Engineer: One residue stands out in the patch we want to bind: a glutamate whose negative charge sits beside an exposed tyrosine and several greasy side chains. The target is a bacterial toxin of the RelE/ParE family, and the binder is a nanobody, a single antibody domain that binds mainly through three loops, CDR1 to CDR3. Here are both chains, numbered sequentially from the first residue shown.

Target sequence: MVFIESSRFSDRRRRYLDDDAFRSLQNLILMHPEQGRLIRGGRGLRKIRFAPSGRGKSGAFRVIYYLAVGESIIYLLDLYSKSDKDDLTPDEIKALAALIKP
Starting nanobody sequence: QVQLVESGGGSAQPGGSLRLSCAVSGSVSNFDFMGWFRQAPGKQRELVARIIVRDGRTNYADSVKGRFTISRDNGWNTVYLQSNSLKPEDSAVYYCNVKRINRITLRQDRYWGQGTQVTVSS

In silico complex, binder last:
């Protein structure tokens, strides 16, 4: 499996996660790549909760990703703090899905 | 833009070896994948070997595992396929391929060489 980051994910990851935390996120997804909940209307986009070690629950994040099984690629599309945002809007979901499905 | 030139193809006896080379040039250098595909007459083009540029990991088709080795130079200007223990079923046109994924749009730009023929006598 290969992780490919969108530019939005990379910008937010650099802001919110150190290298160890990002490695832990990658390992979490790799344990069971299909474990993230399918997003309604997301055309296969998945959402997973991630809480970095040593930060407690106040640092919890949502990670939006897409599992491209045929290519052995996991696309990391977005990252946001749970405290700042509960869910993606329908327009946000549509925009992210359009990145994956031409 | 991007130019791919394969070399090293030709004829071999069963059990023989060939070393394919792909010279990569042009104005773009941030590829995500580099690899070799092949196409035999009447068959679909299939992946033979892939190298992941970011970390150097490789993937091989089951039909070539243990016989073929993909490698590259330090600058990613040349990608190689060392093809050992050749069989008649390895006969095909071999294509070098590089792929880049746009990080904003996630569109995939794929670039192909003209191909080089490999023929293993039966």
């Amino acid at each position: 499996m290969v992780f490919i980051e969108s530019s939005r994910f990379s910008d937010r990851r650099r802001r919110y996660l150190d290298d160890d935390a990002f490695r832990s996120l990658q390992n979490l997804i790799l344990m069971h790549p299909e474990q993230g909940r399918l997003i309604r209307g997301g055309r296969g986009l998945r959402k997973i909760r991630f809480a970095p070690s040593g930060r407690g629950k106040s640092g919890a994040f949502r990670v939006i990703y897409y599992l491209a099984v045929g290519e052995s690629i996991i696309y990391l599309l977005d990252l946001y703090s749970k405290s700042d945002k509960d869910d993606l809007t329908p327009d946000e979901i549509k925009a992210l899905a359009a990145l994956i499905k031409p | 833009q991007v130019q791919l030139v394969e070399s090293g193809g030709g004829s071999a006896q069963p059990g023989g070896s060939l070393r394919l080379s792909c010279a990569v040039s042009g104005s773009v250098s941030n590829f995500d994948f580099m690899g070799w595909f092949r196409q035999a007459p009447g068959k679909q083009r299939e992946l033979v070997a892939r190298i992941i540029v970011r970390d150097g990991r490789t993937n091989y088709a089951d039909s070539v595992k243990g016989r073929f080795t993909i490698s590259r130079d330090n600058g990613w200007n040349t990608v190689y396929l060392q093809s050992n223990s050749l069989k008649p079923e390895d006969s095909a046109v071999y294509y070098c391929n590089v792929k880049r994924i746009n990080r904003i749009t996630l569109r995939q730009d794929r670039y192909w060489g003209q191909g080089t023929q490999v023929t293993v006598s039966s």

Which residue is that glutamate, and what does the starting nanobody do around it?

Analyst: It is the target's Glu71. The binder's Lys99 forms a salt bridge with it, Gln108 hydrogen-bonds to it and to the target's Tyr75, and the Arg50 side chain bonds to its backbone. Elsewhere, the binder's Phe33, Ile52, Ile101, Arg103 and Leu106 pack against the target's Val2, Ile4, Ile73, Ser6, Ser7 and Leu99. Structures and binding changes alike are a computer model's predictions; none of them has been observed.

Engineer: The first step puts isoleucine in place of Val53 in CDR2 and lysine in place of Gln108 in CDR3. How does the pair fare?

Analyst: It is far superior by the score, so both replacements carry forward. The binder's Gln108 hydrogen-bonds to the target's Glu71 and Tyr75; Lys108 instead makes a salt bridge with Glu71. A positive charge probably suits that acid better than a neutral amide. Residue 53 has no steady target contact before or after, so its share is unknown. The binder's Arg54 also loses its bond to the backbone of the target's Phe3.

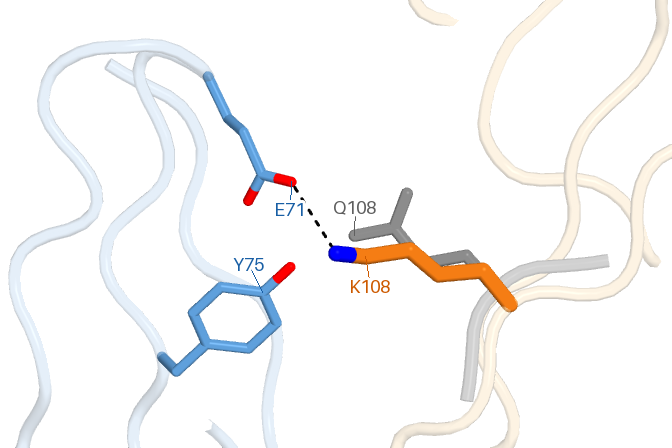
Lysine in place of the binder's Gln108, near the target's Glu71 and Tyr75; the old side chain is gray, the new one orange and the target's residues blue. Each close-up shows one of several predicted models, with close polar atoms joined by dashes; a bond that most other predictions lack is treated as absent in the text.

Engineer: Next, phenylalanine in place of Arg54 in CDR2, with serine in place of Arg103 in CDR3?

Analyst: That is predicted to be severely damaging, and the running best stands. The model finds no dependable way to dock this variant, so its new contacts can't be read. In the running best, the binder's Arg103 packs on the target's Ile4 and pairs backbone to backbone with Ser7, while Arg54 has no steady contact. Serine is probably too small to replace arginine's packing, though the two replacements aren't separated.

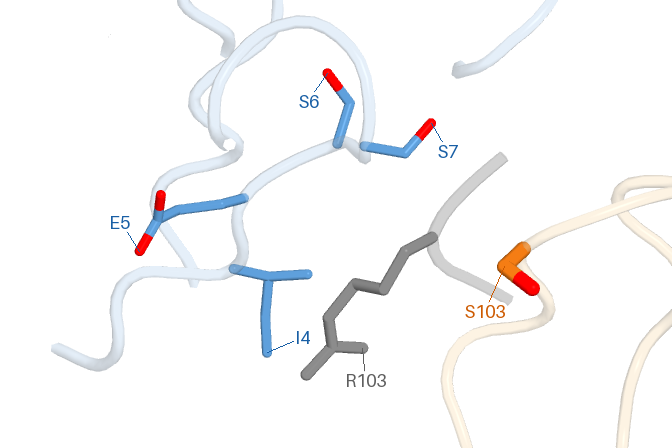
Serine in place of the binder's Arg103, laid onto the earlier design's pose, with the target's Ile4, Glu5, Ser6 and Ser7.

Engineer: What about two neighbours in CDR3, leucine in place of Ile104 and leucine in place of Thr105?

Analyst: Computed to be strongly unfavorable, so neither is kept. Again the docking is unreliable. The old contacts are slight: the binder's Ile104 grazes the target's Ser7 and Leu99, and Thr105 grazes Leu99. They don't explain so large a loss.

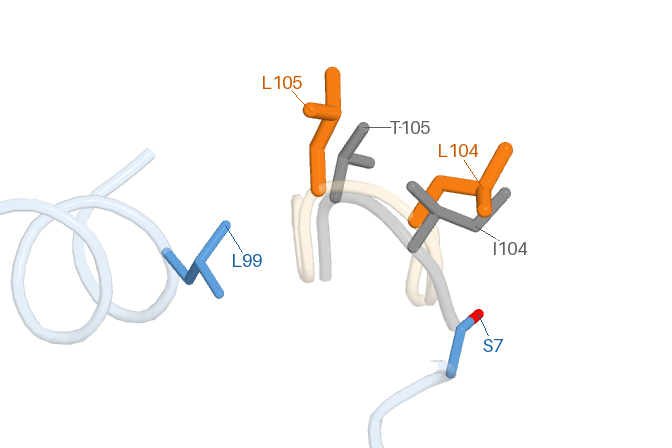
Leucines in place of the binder's Ile104 and Thr105, near the target's Ser7 and Leu99.

Engineer: The next step has methionine in place of Ile101 and arginine in place of Lys108, both in CDR3. Does it help?

Analyst: No, it is far inferior by the score, and the running best is unchanged. The binder's Ile101 packs on the target's Ile4 and Tyr75, and Lys108 holds the salt bridge with Glu71; neither contact can be confirmed in the variant. Arginine keeps the positive charge, so loss of charge can't be the reason. Methionine's longer, more flexible chain may fit less well, but the step doesn't isolate it.

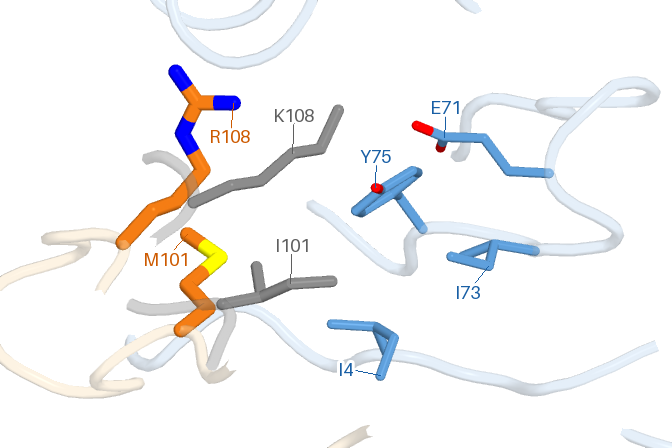
Methionine in place of the binder's Ile101 and arginine in place of Lys108, laid onto the earlier design's pose, with the target's Ile4, Glu71, Ile73 and Tyr75.

Engineer: Then tyrosine in place of Phe33 in CDR1, together with aspartate in place of Leu106 in CDR3?

Analyst: The pair is predicted to be highly damaging and is dropped. The binder's Phe33 packs on the target's Ile73, and Leu106 packs on Ser6, Tyr75 and Leu99. No trustworthy docking emerges with the replacements. A charged aspartate is likely a poor match for that largely greasy contact, while tyrosine's part remains unresolved.

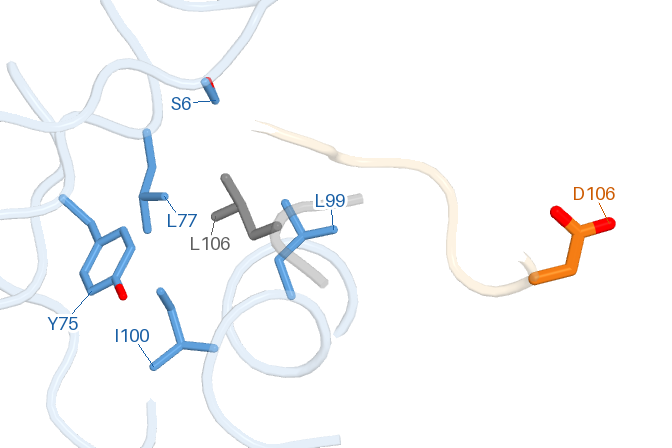
Aspartate in place of the binder's Leu106, laid onto the earlier design's pose, with the target's Ser6, Tyr75, Leu77, Leu99 and Ile100.

Engineer: How about threonine in place of Ile52 in CDR2 and methionine in place of Lys99 in CDR3?

Analyst: This step is predicted to be advantageous, by a plain margin, and both replacements join the running best. The contacts don't explain the gain. The binder's Ile52 packs on the target's Val2, which Thr52 only grazes, and Ile101 loses its packing on Tyr75. Residue 99 has no steady target contact either way: since Lys108 arrived, Lys99 is no longer seen holding Glu71.

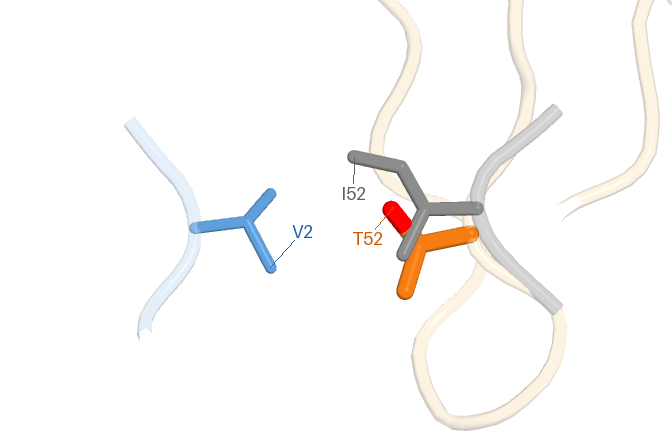
Threonine in place of the binder's Ile52, near the target's Val2.

Engineer: With those in place, try threonine in place of Arg57 in CDR2 and glutamine in place of Lys108, which restores the original residue there.

Analyst: By the score it is far inferior, and the running best holds. The binder's Arg57 side chain bonds to the backbone of the target's Met1, and Lys108 pairs with Glu71. Glutamine gives up the charge that pairs with Glu71, which may contribute. But the starting design docks with glutamine at 108, so that replacement need not be the whole story, and threonine at 57 is untested alone.

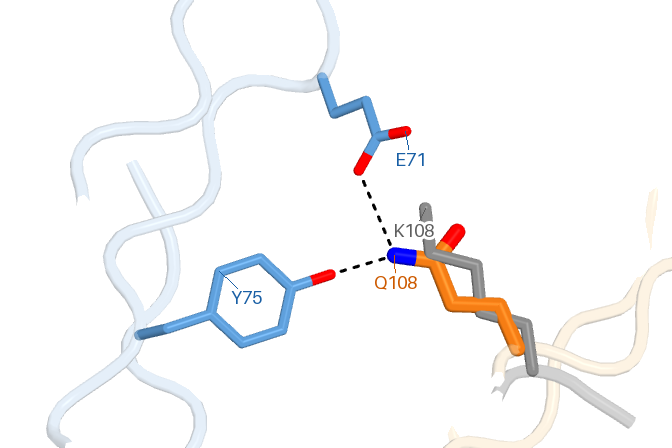
Glutamine in place of the binder's Lys108, near the target's Glu71 and Tyr75.

Engineer: Now two conservative-looking changes in CDR3: lysine in place of Arg103 and valine in place of Leu106?

Analyst: They are computed to be very unfavorable together, and neither is kept. The binder's Arg103 now packs on the target's Ile4 and Ser7, its side chain bonds to the backbone of Glu5, and its own backbone bonds to Ser7. Leu106 still packs on Ser6, Tyr75 and Leu99. The variant has no reliable docked arrangement. Lysine preserves the charge, so charge alone seems insufficient at 103, unless the shorter valine causes the whole loss.

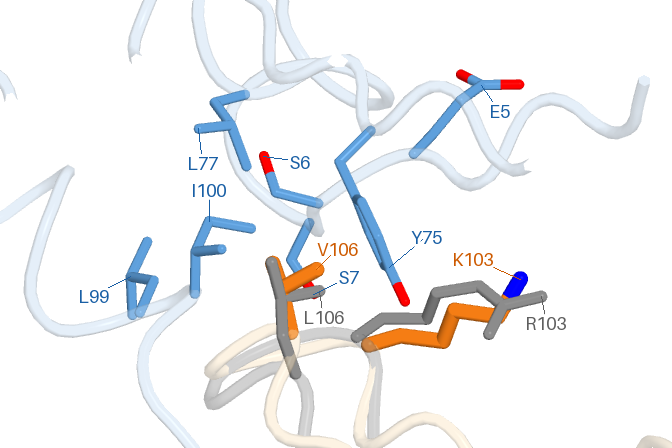
Lysine in place of the binder's Arg103 and valine in place of Leu106, with the target's Glu5, Ser6, Ser7, Tyr75, Leu77, Leu99 and Ile100.

Engineer: And lysine in place of Arg50 in CDR2, with glycine in place of Leu106?

Analyst: Predicted to be badly damaging; the running best stays. The binder's Arg50 side chain bonds to the backbone of the target's Glu71, and Leu106 makes the greasy contact just described. Glycine has no side chain to fill that place, a likely reason for at least part of the loss. Lysine's effect at 50 can't be separated.

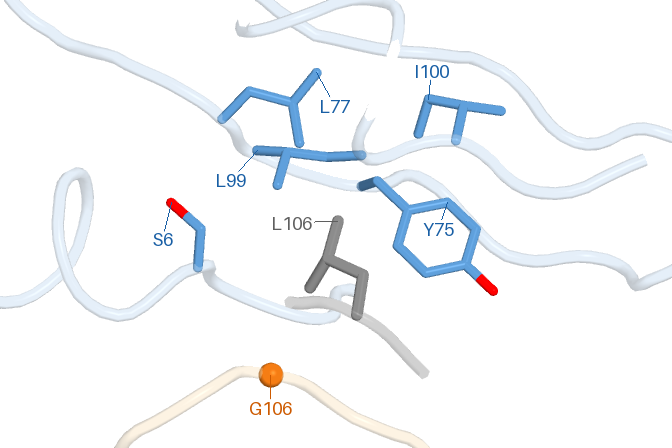
Glycine in place of the binder's Leu106, laid onto the earlier design's pose, with the target's Ser6, Tyr75, Leu77, Leu99 and Ile100.

Engineer: What if position 106 takes arginine in place of Leu106, while lysine goes in place of Arg57?

Analyst: The outcome is again far inferior by the score, and the running best is untouched. Once more the model can't settle on a docking. Arginine puts a bulky positive charge where the binder's leucine packs on the target's Ser6, Tyr75 and Leu99, probably a poor exchange. Lysine keeps the charge at 57, but whether it keeps the bond to Met1's backbone can't be told.

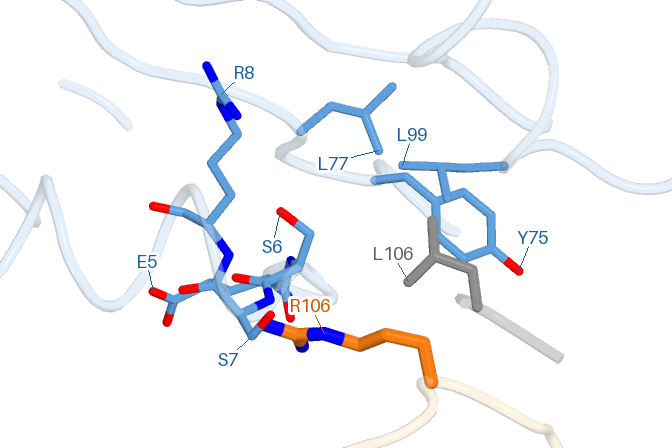
Arginine in place of the binder's Leu106, laid onto the earlier design's pose, with the target's Glu5, Ser6, Ser7, Arg8, Tyr75, Leu77 and Leu99.

Engineer: Next, isoleucine returns in place of Thr52, and valine goes in place of Ile104.

Analyst: This step is predicted to be tolerated, with the score about level; the running best is retained. The binder's Ile52 packs on the target's Val2 again, and Ile101 regains Tyr75, but Phe33 loses its packing on Ile4. Val104 grazes Ser7 and Leu99 just as isoleucine does. These small gains and losses may roughly cancel.

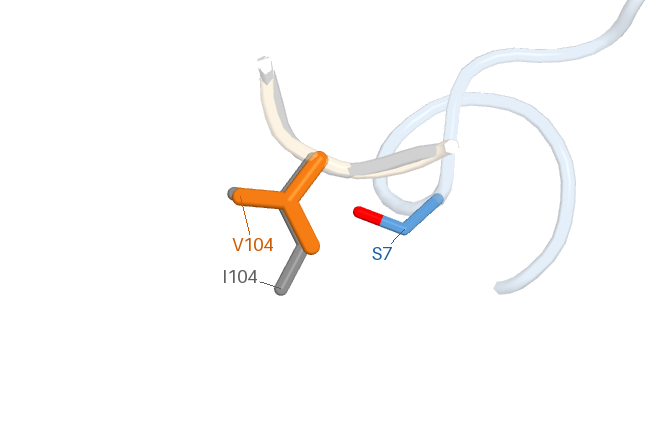
Valine in place of the binder's Ile104, near the target's Ser7.

Engineer: Then two threonines in CDR3, one in place of Ile101 and one in place of Arg103?

Analyst: Computed to be heavily unfavorable, so the step is rejected. The binder's Ile101 packs on the target's Ile4, as does Arg103, which also reaches Glu5's backbone and Ser7. Threonine is smaller than either residue it replaces, so lost packing is a reasonable inference. The predicted docking is too uncertain to show which replacement matters more.

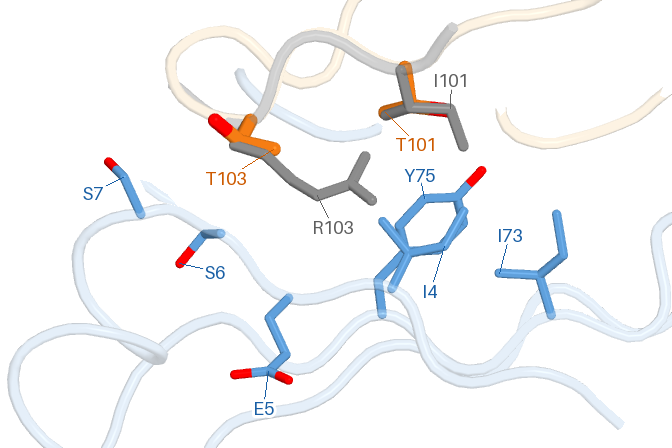
Threonines in place of the binder's Ile101 and Arg103, with the target's Ile4, Glu5, Ser6, Ser7, Ile73 and Tyr75.

Engineer: Is leucine in place of Ile101 gentler, paired with phenylalanine in place of Asn59 in CDR2?

Analyst: Not as a pair: it is predicted to be severely damaging, and the running best remains. The binder's Asn59 only grazes the target's Val2 and Ser72, while Ile101 packs on Ile4. Leucine is as greasy as isoleucine, so polarity can't explain the result. Phenylalanine's bulk at 59 may be hard to place, but nothing here isolates it.

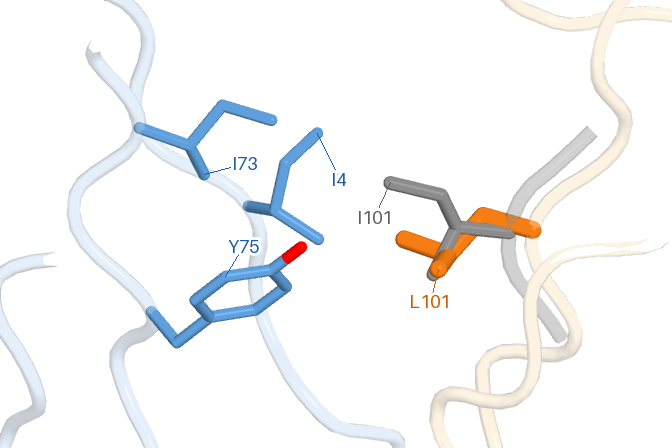
Leucine in place of the binder's Ile101, near the target's Ile4, Ile73 and Tyr75.

Engineer: Now leucine in place of Phe33 in CDR1 and tryptophan in place of Arg103 in CDR3?

Analyst: Far inferior by the score, and not carried forward. Here there is a docking to read, and the binder has shifted. Its Trp103 packs on the target's Ser6, Tyr75, Leu77 and Leu99, and Leu106 loses Ser6 and Tyr75. The large aromatic ring probably displaces leucine there. Leu33 keeps Val2 and Ile4 but not Ile73. New bonds from Arg50 to Ser72's backbone and from Arg54 to Ser10 don't rescue the score.

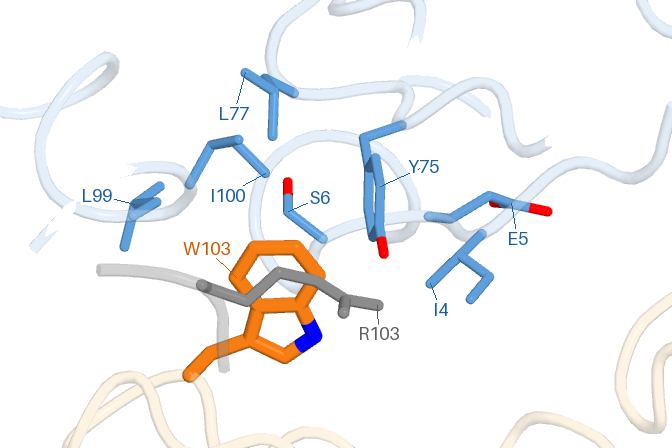
Tryptophan in place of the binder's Arg103, with the old binder laid onto the new pose and the target's Ile4, Glu5, Ser6, Tyr75, Leu77, Leu99 and Ile100.

Engineer: And isoleucine in place of Phe33, with asparagine in place of Ile104?

Analyst: It is predicted to be damaging, plainly though not drastically, so the running best stands. The binder's Ile33 packs only on the target's Ile4, where phenylalanine also covers Val2 and Ile73; its smaller side chain likely covers less. Asn104 gains a hydrogen bond to Ser7, yet Arg103 loses Ile4 and Leu106 loses Tyr75. Arg54 bonds to Ser10 but sits near the like-charged Arg13. The two replacements' shares stay mixed.

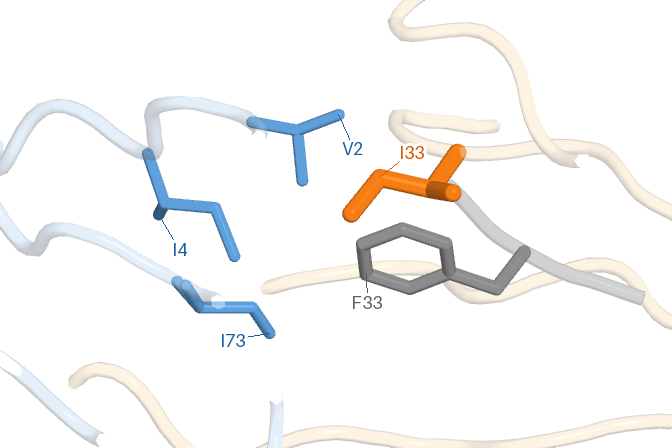
Isoleucine in place of the binder's Phe33, near the target's Val2, Ile4 and Ile73.

Engineer: One more pair: lysine in place of Arg50 and alanine in place of Arg103?

Analyst: Computed to be extremely unfavorable, and discarded. The binder's Arg50 holds Glu71's backbone, and Arg103 holds Ile4, Ser7 and Glu5's backbone. Alanine is too short to stand in for arginine's side-chain contacts, a probable factor. Lysine at 50 again appears only in company.

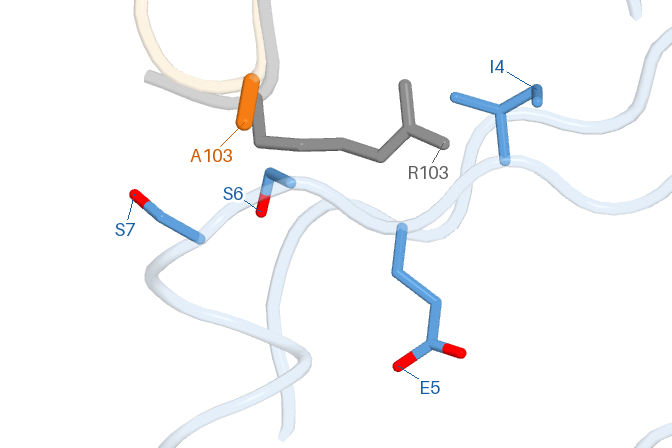
Alanine in place of the binder's Arg103, near the target's Ile4, Glu5, Ser6 and Ser7.

Engineer: So which design finishes as the best?

Analyst: The one carrying Thr52, Ile53, Met99 and Lys108, predicted to be far superior to the start.

Final nanobody sequence: QVQLVESGGGSAQPGGSLRLSCAVSGSVSNFDFMGWFRQAPGKQRELVARITIRDGRTNYADSVKGRFTISRDNGWNTVYLQSNSLKPEDSAVYYCNVMRINRITLRKDRYWGQGTQVTVSS

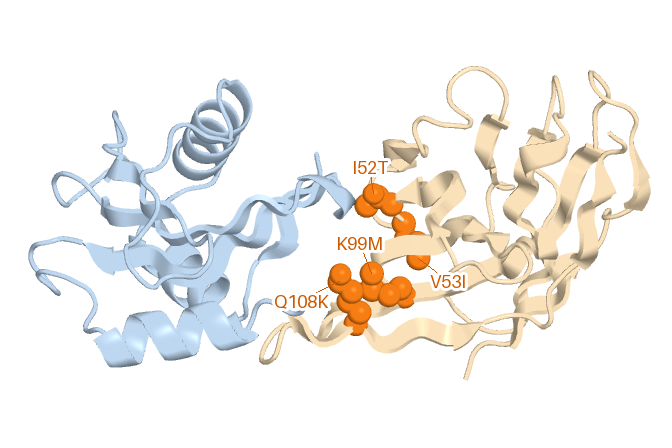
The whole final complex, target pale blue and binder pale orange, with the side chains that differ from the start as orange spheres.

Engineer: What does this target want from a binder?

Analyst: The predictions favor a positive charge facing the target's Glu71, with lysine at binder position 108 the best choice seen. They favor keeping Arg103, which spans Ile4, Glu5 and Ser7: serine, lysine, threonine, tryptophan and alanine all come with large losses, though always beside another replacement. Leucine at 106 suits the patch of Ser6, Tyr75 and Leu99; aspartate, arginine, glycine and valine are best avoided there, with the same caution.

Phenylalanine at 33 and isoleucine at 101 also look worth keeping for greasy contact with Val2, Ile4 and Ile73, as do Arg50 and Arg57 for their bonds to the target's backbone. No step tests any of these four alone. Position 52 seems more forgiving, since threonine and isoleucine score about level, and valine at 104 is tolerated in that same step. Light contact is still no licence for change: the leucines at 104 and 105 coincide with a large predicted loss.